Designing a Minibinder for the FKBP-Type Domain of Trigger Factor

A phenylalanine on a loop, next to an isoleucine and a cluster of other aromatic side chains, is the landmark of this site. The target is the FKBP-type PPIase domain of trigger factor from Rhodospirillum centenum, and the binder is a helical miniprotein of 75 residues. Every structure and binding effect described here is computed rather than measured.

Target sequence: GDIVVIDFDGSVDGEKRPGMKGEDHELELGSGSFIPGFEDQLVGAAKGEHRTVTVTFPENYHAAELSGKEAVFEVDVKDIRVPKAA

Starting binder: SRLRNYAFRFIMIFAAIPDEEFSDRDLRMFDRYMELFERVERRGGSREEIRELERIATELFRDLDEIMEEIRRRQ

A model of the two together, with the target as the first chain:
């Protein structure tokens, strides 16, 4: 799918955590490599759009402080790139 | 920064794959990366600390690519 370039700012229980904020991240939608639900909530986004993305970390996630926790990401879509079809 | 984007990718990828797919070494590398990354973000990092973060990330991405490839073969 499309590649989105995003700024993101995530929190868990209203608290900011290292690694949950960043800029200019390139993500291919439909890659299936990210936590379930994250990519799906960006499908159809327009350049310049803001989306609030909510995901839940799995139970028994390696980082215990996140296990089963809901994370909320404020995402700004900076650019959308369409890969060329073969 | 690149190190922040790596941290984000690790957090999200490790949430997408069942824990039993990871070796203990990969889990320790994830822990090590995040621990060192947090310190560097909080107080700045030496050249050596930055190189260590890059080294861990390079090795961990290689392992994650192999794991994801194996999972795809089973599906």
């Amino acid at each position: 799918g499309d590649i989105v370039v995003i700024d993101f700012d995530g929190s868990v229980d209203g608290e900011k955590r290292p690694g949950m904020k960043g800029e200019d991240h390139e993500l291919e939608l439909g890659s299936g490599s990210f936590i379930p639900g994250f990519e799906d909530q960006l499908v159809g986004a327009a350049k310049g759009e803001h989306r609030t993305v909510t995901v839940t970390f799995p139970e028994n996630y390696h980082a215990a402080e996140l296990s089963g926790k809901e994370a909320v990401f404020e995402v700004d879509v900076k650019d959308i790139r369409v890969p060329k079809a073969a | 920064s690149r190190l922040r984007n790596y941290a984000f990718r690790f957090i999200m990828i490790f949430a997408a794959i069942p824990d039993e797919e990871f070796s203990d070494r990969d889990l320790r590398m994830f822990d090590r990366y995040m621990e060192l990354f947090e310190r560097v973000e909080r107080r700045g990092g030496s050249r050596e600390e930055i190189r260590e973060l890059e080294r861990i990330a390079t090795e961990l991405f290689r392992d994650l690519d192999e794991i994801m490839e194996e999972i795809r073969r089973r599906q």

The landmark is target F34. In the starting model, binder helix 1 meets it with F8, R9, M12, I13 and A16, while binder I11 and A15 lie against target F57. Binder helix 2 reaches two target loops, with L27, F30 and D31 at target H62, and F37 and E38 at target P18. All mutations are in the binder. Each mutant is made from, and compared with, the best design so far, called the incumbent.

1. What happens to affinity for the target when M12Y is introduced into the binder? Prediction: Affinity falls sharply. Binder M12, on helix 1, nestles among target F34, I35, F38 and F73, and its backbone hydrogen-bonds to that of target I35. With tyrosine there, the binder cannot be placed reliably. A rigid ring with a polar tip probably fits this nonpolar pocket less well than flexible methionine. The starting design remains the incumbent.

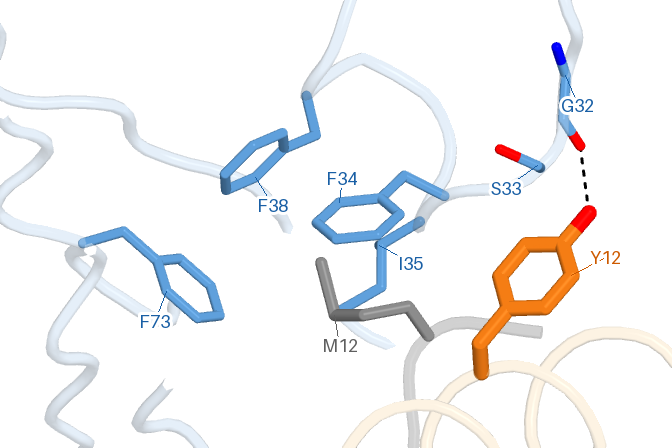
M12Y near target F34, I35, F38 and F73, with the old side chain gray, the new one orange and target residues blue. In every panel, a dashed line is a polar contact in that particular model; only those that persist from model to model count as bonds in the text.

2. Which verdict describes the binding consequence of L27N? Prediction: None. On helix 2, asparagine rests against target H62 as leucine does, so this contact seems not to require a hydrophobic side chain. Binder A15, F30 and F37 pick up contacts with target P58, Y61 and G19, respectively, to no net advantage. The mutation is not kept.

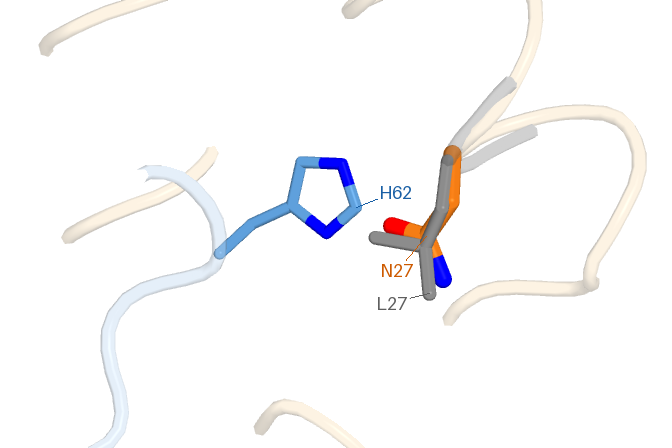
L27N beside target H62.

3. Does M12W improve binding, or is it a liability? Prediction: It's a severe liability. Tryptophan keeps methionine's contacts with target I35 and F73 and adds target F57, but gives up target F34 and F38. Binder F8 also loses target H25 and F38, and binder R9 loses target F34. The bulky indole appears to shift how helix 1 sits, and new contacts with target M20, K21 and P58 do not compensate. Methionine stays.

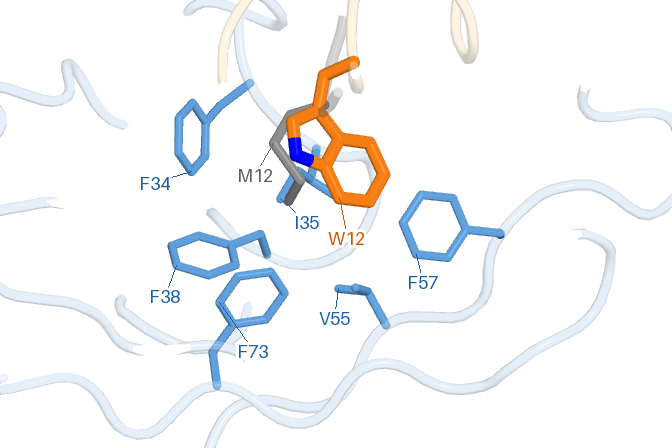
M12W among target F34, I35, F38, F57 and F73.

4. Does E38A reduce the binder's affinity for the target? Prediction: No, affinity seems steady. Both glutamate and alanine at this helix 2 position touch target P18. Proline offers a nonpolar ring and no hydrogen-bond donor, so the carboxylate probably adds little there. The incumbent is unchanged.

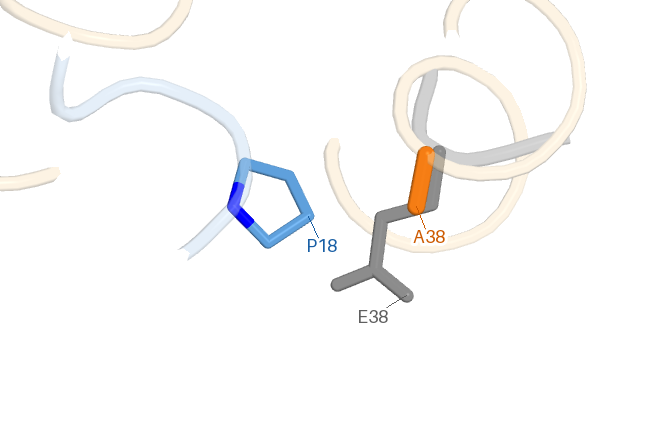
E38A beside target P18.

5. What happens to affinity when L27S/F37V is introduced? Prediction: Affinity falls. On helix 2, binder S27 still touches target H62, but V37 lacks the phenylalanine's steady contact with target P18. Aromatic rings stack well on proline, so the missing ring is a plausible cause, although this pair cannot separate the two mutations. Neither is kept.

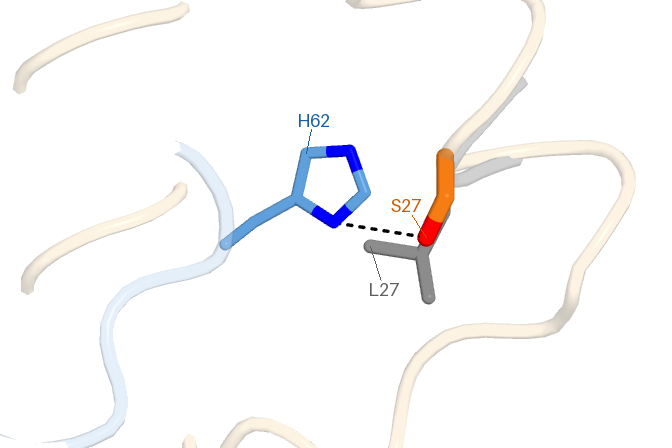
L27S beside target H62.

6. What is the binding consequence of D19P? Prediction: Improvement. In the binder loop after helix 1, aspartate only grazes target N60, Y61 and H62, whereas proline settles against target N60. Binder A15 also gains target P58, and binder M68 gains target S33. Proline restricts the backbone and may hold the loop in a shape that suits this edge of the site. The D19P mutant becomes the incumbent.

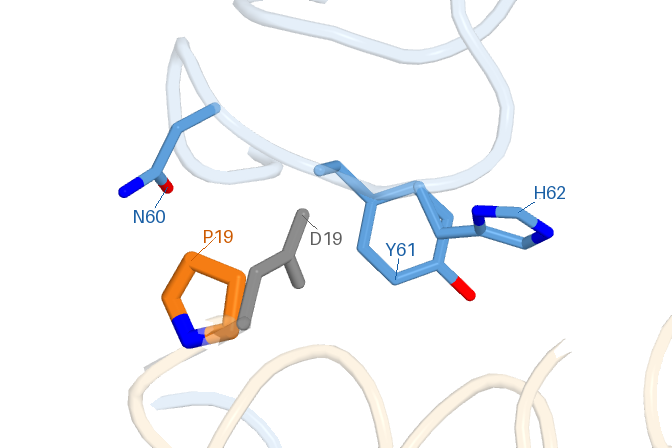
D19P near target N60, Y61 and H62.

7. Does F8I/M12D improve binding, or is it a liability? Prediction: It's a major liability. In the incumbent, binder F8 sits among the target's F8, H25, F34, F38 and F73, while binder M12, a helical turn away, meets target F34, I35 and F73. The mutant yields no trustworthy bound arrangement. Removing an aromatic ring and pushing a charge into a nonpolar pocket could each be costly, and their shares are unknown. Both mutations are dropped.

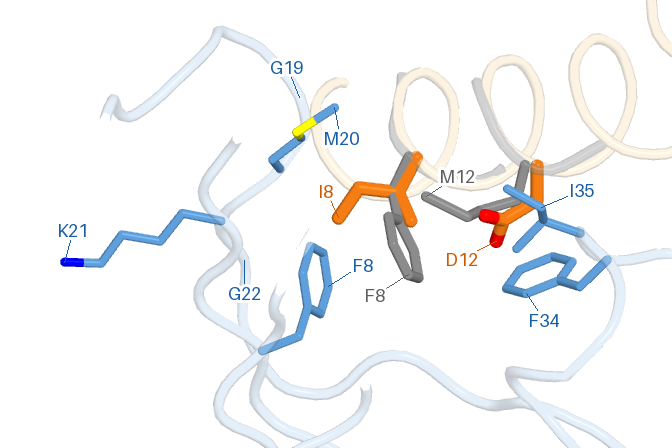
F8I/M12D laid onto the incumbent's pose, near target F8, M20, F34 and I35.

8. Does A16M/E38R reduce the binder's affinity? Prediction: Yes, affinity seems to decrease greatly. Binder A16, on helix 1, lies against target F34, and binder E38, on helix 2, against target P18. The mutant's position on the target is too uncertain to assign new contacts. Methionine may be too large for the space alanine occupies, but this pair alone cannot show which mutation matters. The incumbent stands.

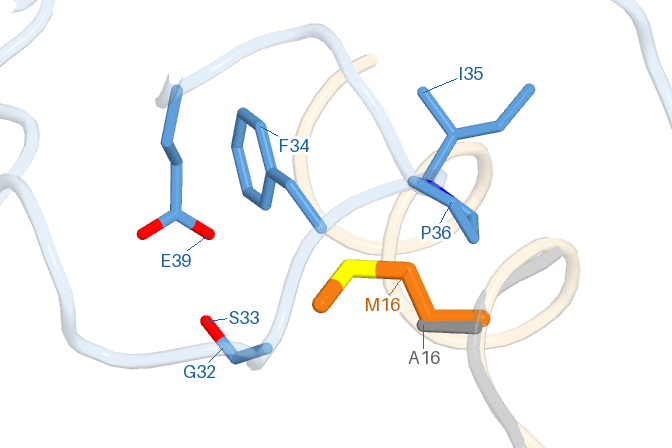
A16M laid onto the incumbent's pose, near target S33, F34, I35 and P36.

9. What happens to affinity when M12Y/D31L is introduced? Prediction: Affinity falls steeply. The mutations replace the methionine that meets target F34, I35 and F73 and the helix 2 aspartate that hydrogen-bonds to target H62. No dependable complex emerges. M12Y does similar damage alone in mutant 1, so it could explain the whole result, leaving the effect of D31L unknown. Neither is carried forward.

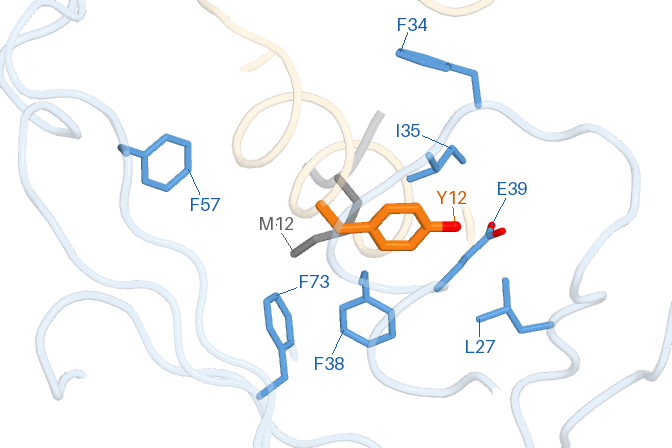
M12Y among target F34, I35, F38, F57 and F73.

10. Which verdict sums up the binding consequence of E38R? Prediction: None. Arginine touches target P18 as glutamate does, and binder R4 gains contacts with target K21 and G22. Binder position 38 thus tolerates a negative, a positive or a small neutral side chain. This points to A16M as the likely source of the loss in mutant 8. The incumbent keeps E38.

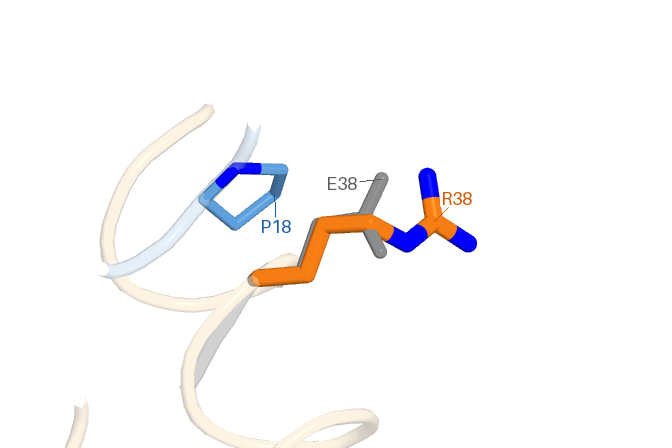
E38R beside target P18.

11. Does A16E improve binding, or is it a liability? Prediction: It's a liability. Glutamate still meets target F34, but the backbone hydrogen bond between binder M12 and target I35 disappears, as does the contact of binder M68 with target S33. Together with mutant 8, this suggests that a long side chain here, charged or not, keeps helix 1 from seating closely against the target loop. Alanine stays.

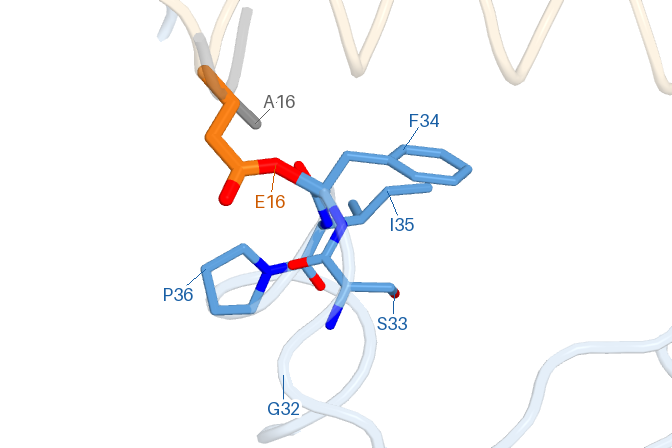
A16E near target G32, S33, F34, I35 and P36.

12. Does F37T reduce the binder's affinity? Prediction: Yes, affinity seems to decrease. Binder F37 leans on target P18, while threonine finds no lasting partner. Valine loses the same contact in mutant 5, so these short, branched side chains apparently cannot span the gap from helix 2, whether polar or not. Phenylalanine is retained.

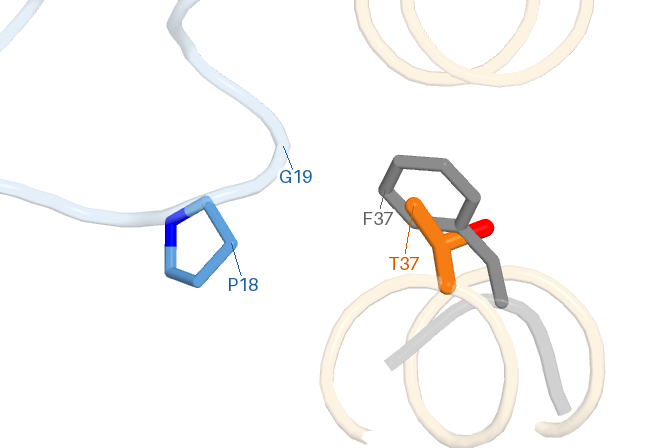
F37T near target P18 and G19.

13. What happens to affinity when F22L is introduced? Prediction: Affinity holds steady. Binder position 22 lies in the loop between helices 1 and 2, where neither phenylalanine nor leucine makes a persistent contact with the target. Exchanging one hydrophobic residue for another presumably leaves the loop much as it is. The incumbent does not change.

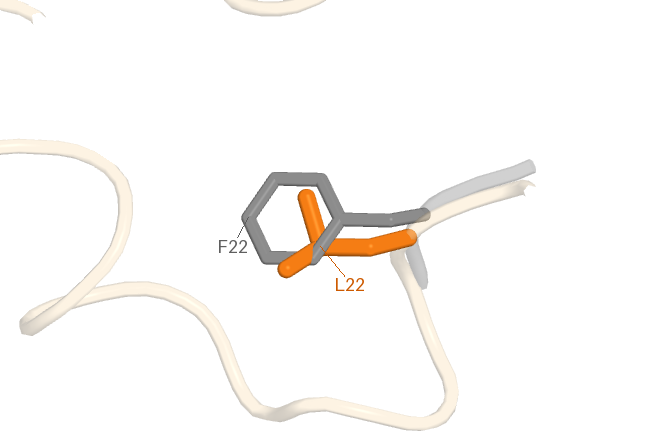
F22L, with no target residue close enough to be drawn.

14. What does I13T/F14M mean for binding? Prediction: Improvement. On helix 1, position 13 trades isoleucine's contact with target F34 for a hydrogen bond from threonine to the backbone of target S33. Position 14 only brushes target Y61, before and after. Binder N5 and R9 gain hydrogen bonds to target H25, and R9 another to the backbone of target E26, while binder I11 loses target M20 and binder M68 loses target S33. Better polar pairing around the hydrophobic pocket may explain the gain, but neither mutation is tested alone. Both join D19P in the new incumbent.

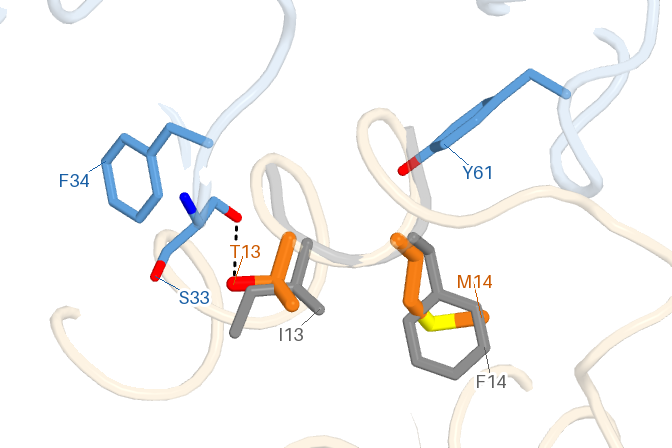
I13T/F14M near target S33, F34 and Y61.

15. Does R4Q/L27N improve binding, or is it a liability? Prediction: It's a serious liability. Binder R4, early in helix 1, skims target K21, and glutamine likewise only skims target G19, K21 and G22. Binder N27 keeps the contact with target H62, but binder N5 loses its hydrogen bond to target H25. These modest changes do not explain so large a drop. The neutral result for L27N in mutant 2 casts suspicion on R4Q or the combination, though it comes from an earlier incumbent. Neither mutation is kept.

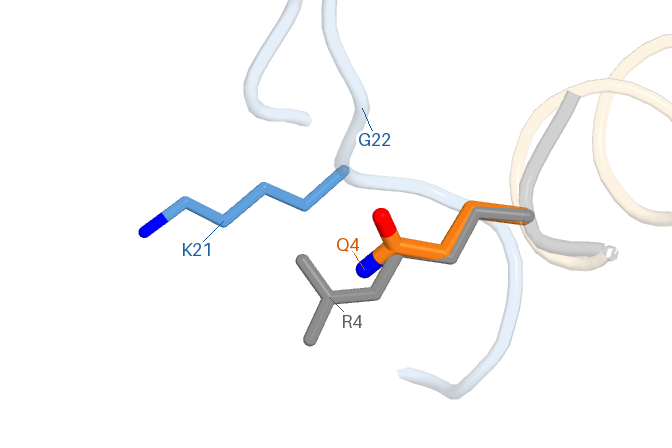
R4Q near target K21 and G22.

16. Does L27A/D31E reduce the binder's affinity? Prediction: Yes, affinity seems to decrease. Binder L27 and D31, a turn apart on helix 2, both touch target H62, and D31 hydrogen-bonds to it. Neither replacement holds a steady contact. Alanine may be too short, and glutamate's extra carbon may misplace the carboxylate, but the two effects cannot be separated. The incumbent stands.

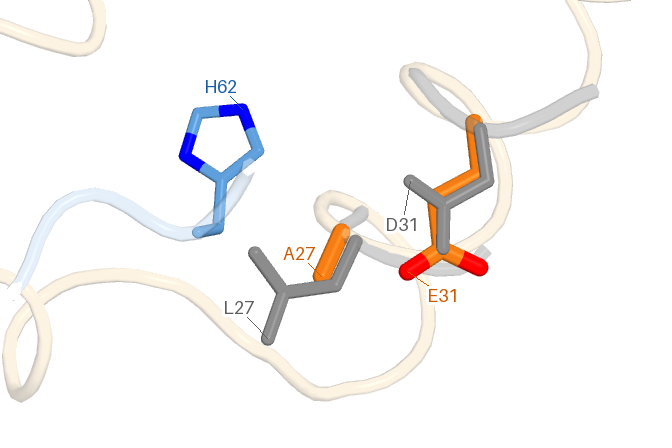
L27A/D31E near target H62.

17. What happens to affinity when R4E/R9S is introduced? Prediction: Affinity falls. Binder E4 engages the target more than arginine does, lying against target G19 and K21 and hydrogen-bonding to their backbones. Further along helix 1, however, S9 only grazes target H25 and F34 and lacks arginine's hydrogen bonds to target H25 and E26. Binder N5 also parts from target H25, and binder T13 loses its bond to target S33. These losses seem to outweigh the gains, though either mutation could contribute to them. Both are dropped.

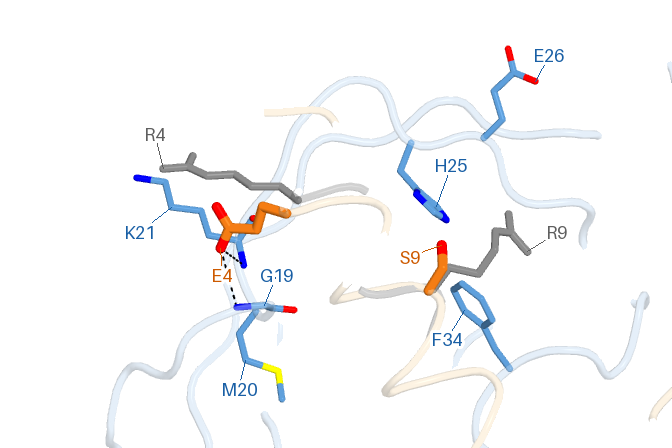
R4E/R9S near target G19, K21, H25, E26 and F34.

18. Which verdict describes the binding consequence of P19Q/L27H? Prediction: Decline. In the binder loop, glutamine touches target P58 and Y61 as well as proline's partner, target N60. On helix 2, histidine keeps the contact with target H62. Binder A15 loses target P58, while binder R4 gains target K21 and G22. Proline's rigidity may be worth more than the added contacts, although L27H could share the responsibility. The incumbent is retained.

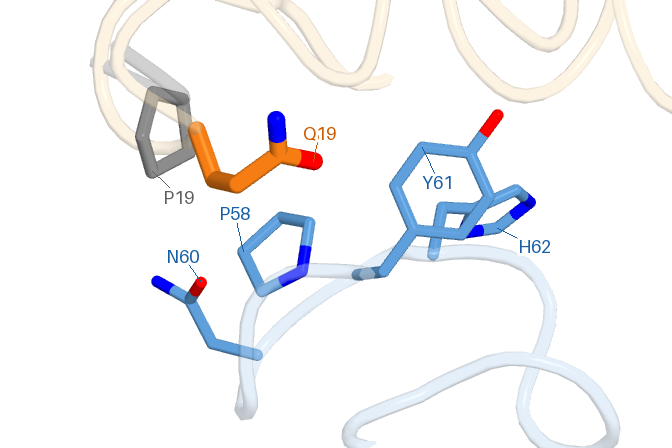
P19Q near target P58, N60, Y61 and H62.

The best design overall is mutant 14, which carries I13T/F14M/D19P. It is predicted to bind far better than the starting design, and its interface is modelled with confidence.

Final binder: SRLRNYAFRFIMTMAAIPPEEFSDRDLRMFDRYMELFERVERRGGSREEIRELERIATELFRDLDEIMEEIRRRQ

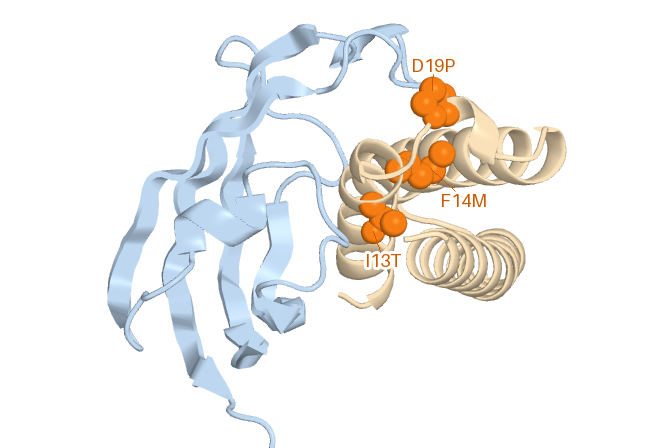
The whole final complex, with the target pale blue, the binder pale orange and the I13T/F14M/D19P side chains as orange spheres.

The predictions favor a binder whose first helix fills the hydrophobic pocket formed by target F34, I35, F38 and F73. Binder F8 supplies an aromatic ring, though it is never varied alone, and M12 a flexible nonpolar chain, while small A16 appears to permit a close approach. Around that core, the favored design has polar partners: binder N5 and R9 for target H25, and binder T13, introduced together with M14, for the backbone of target S33. Proline is preferred at binder position 19, beside target N60. On helix 2, the models favor aromatic F37 against target P18 and, less certainly, the short carboxylate of D31 at target H62.

Binder positions 22 and 38 tolerate the single mutations tried, as does position 27, although every pair that alters it fares worse. The predictions argue against tyrosine or tryptophan at binder position 12, long side chains at 16 and short ones at 37. On the weaker evidence of paired mutations, they also discourage placing a negative charge at 12 or replacing the binder's arginines at 4 and 9.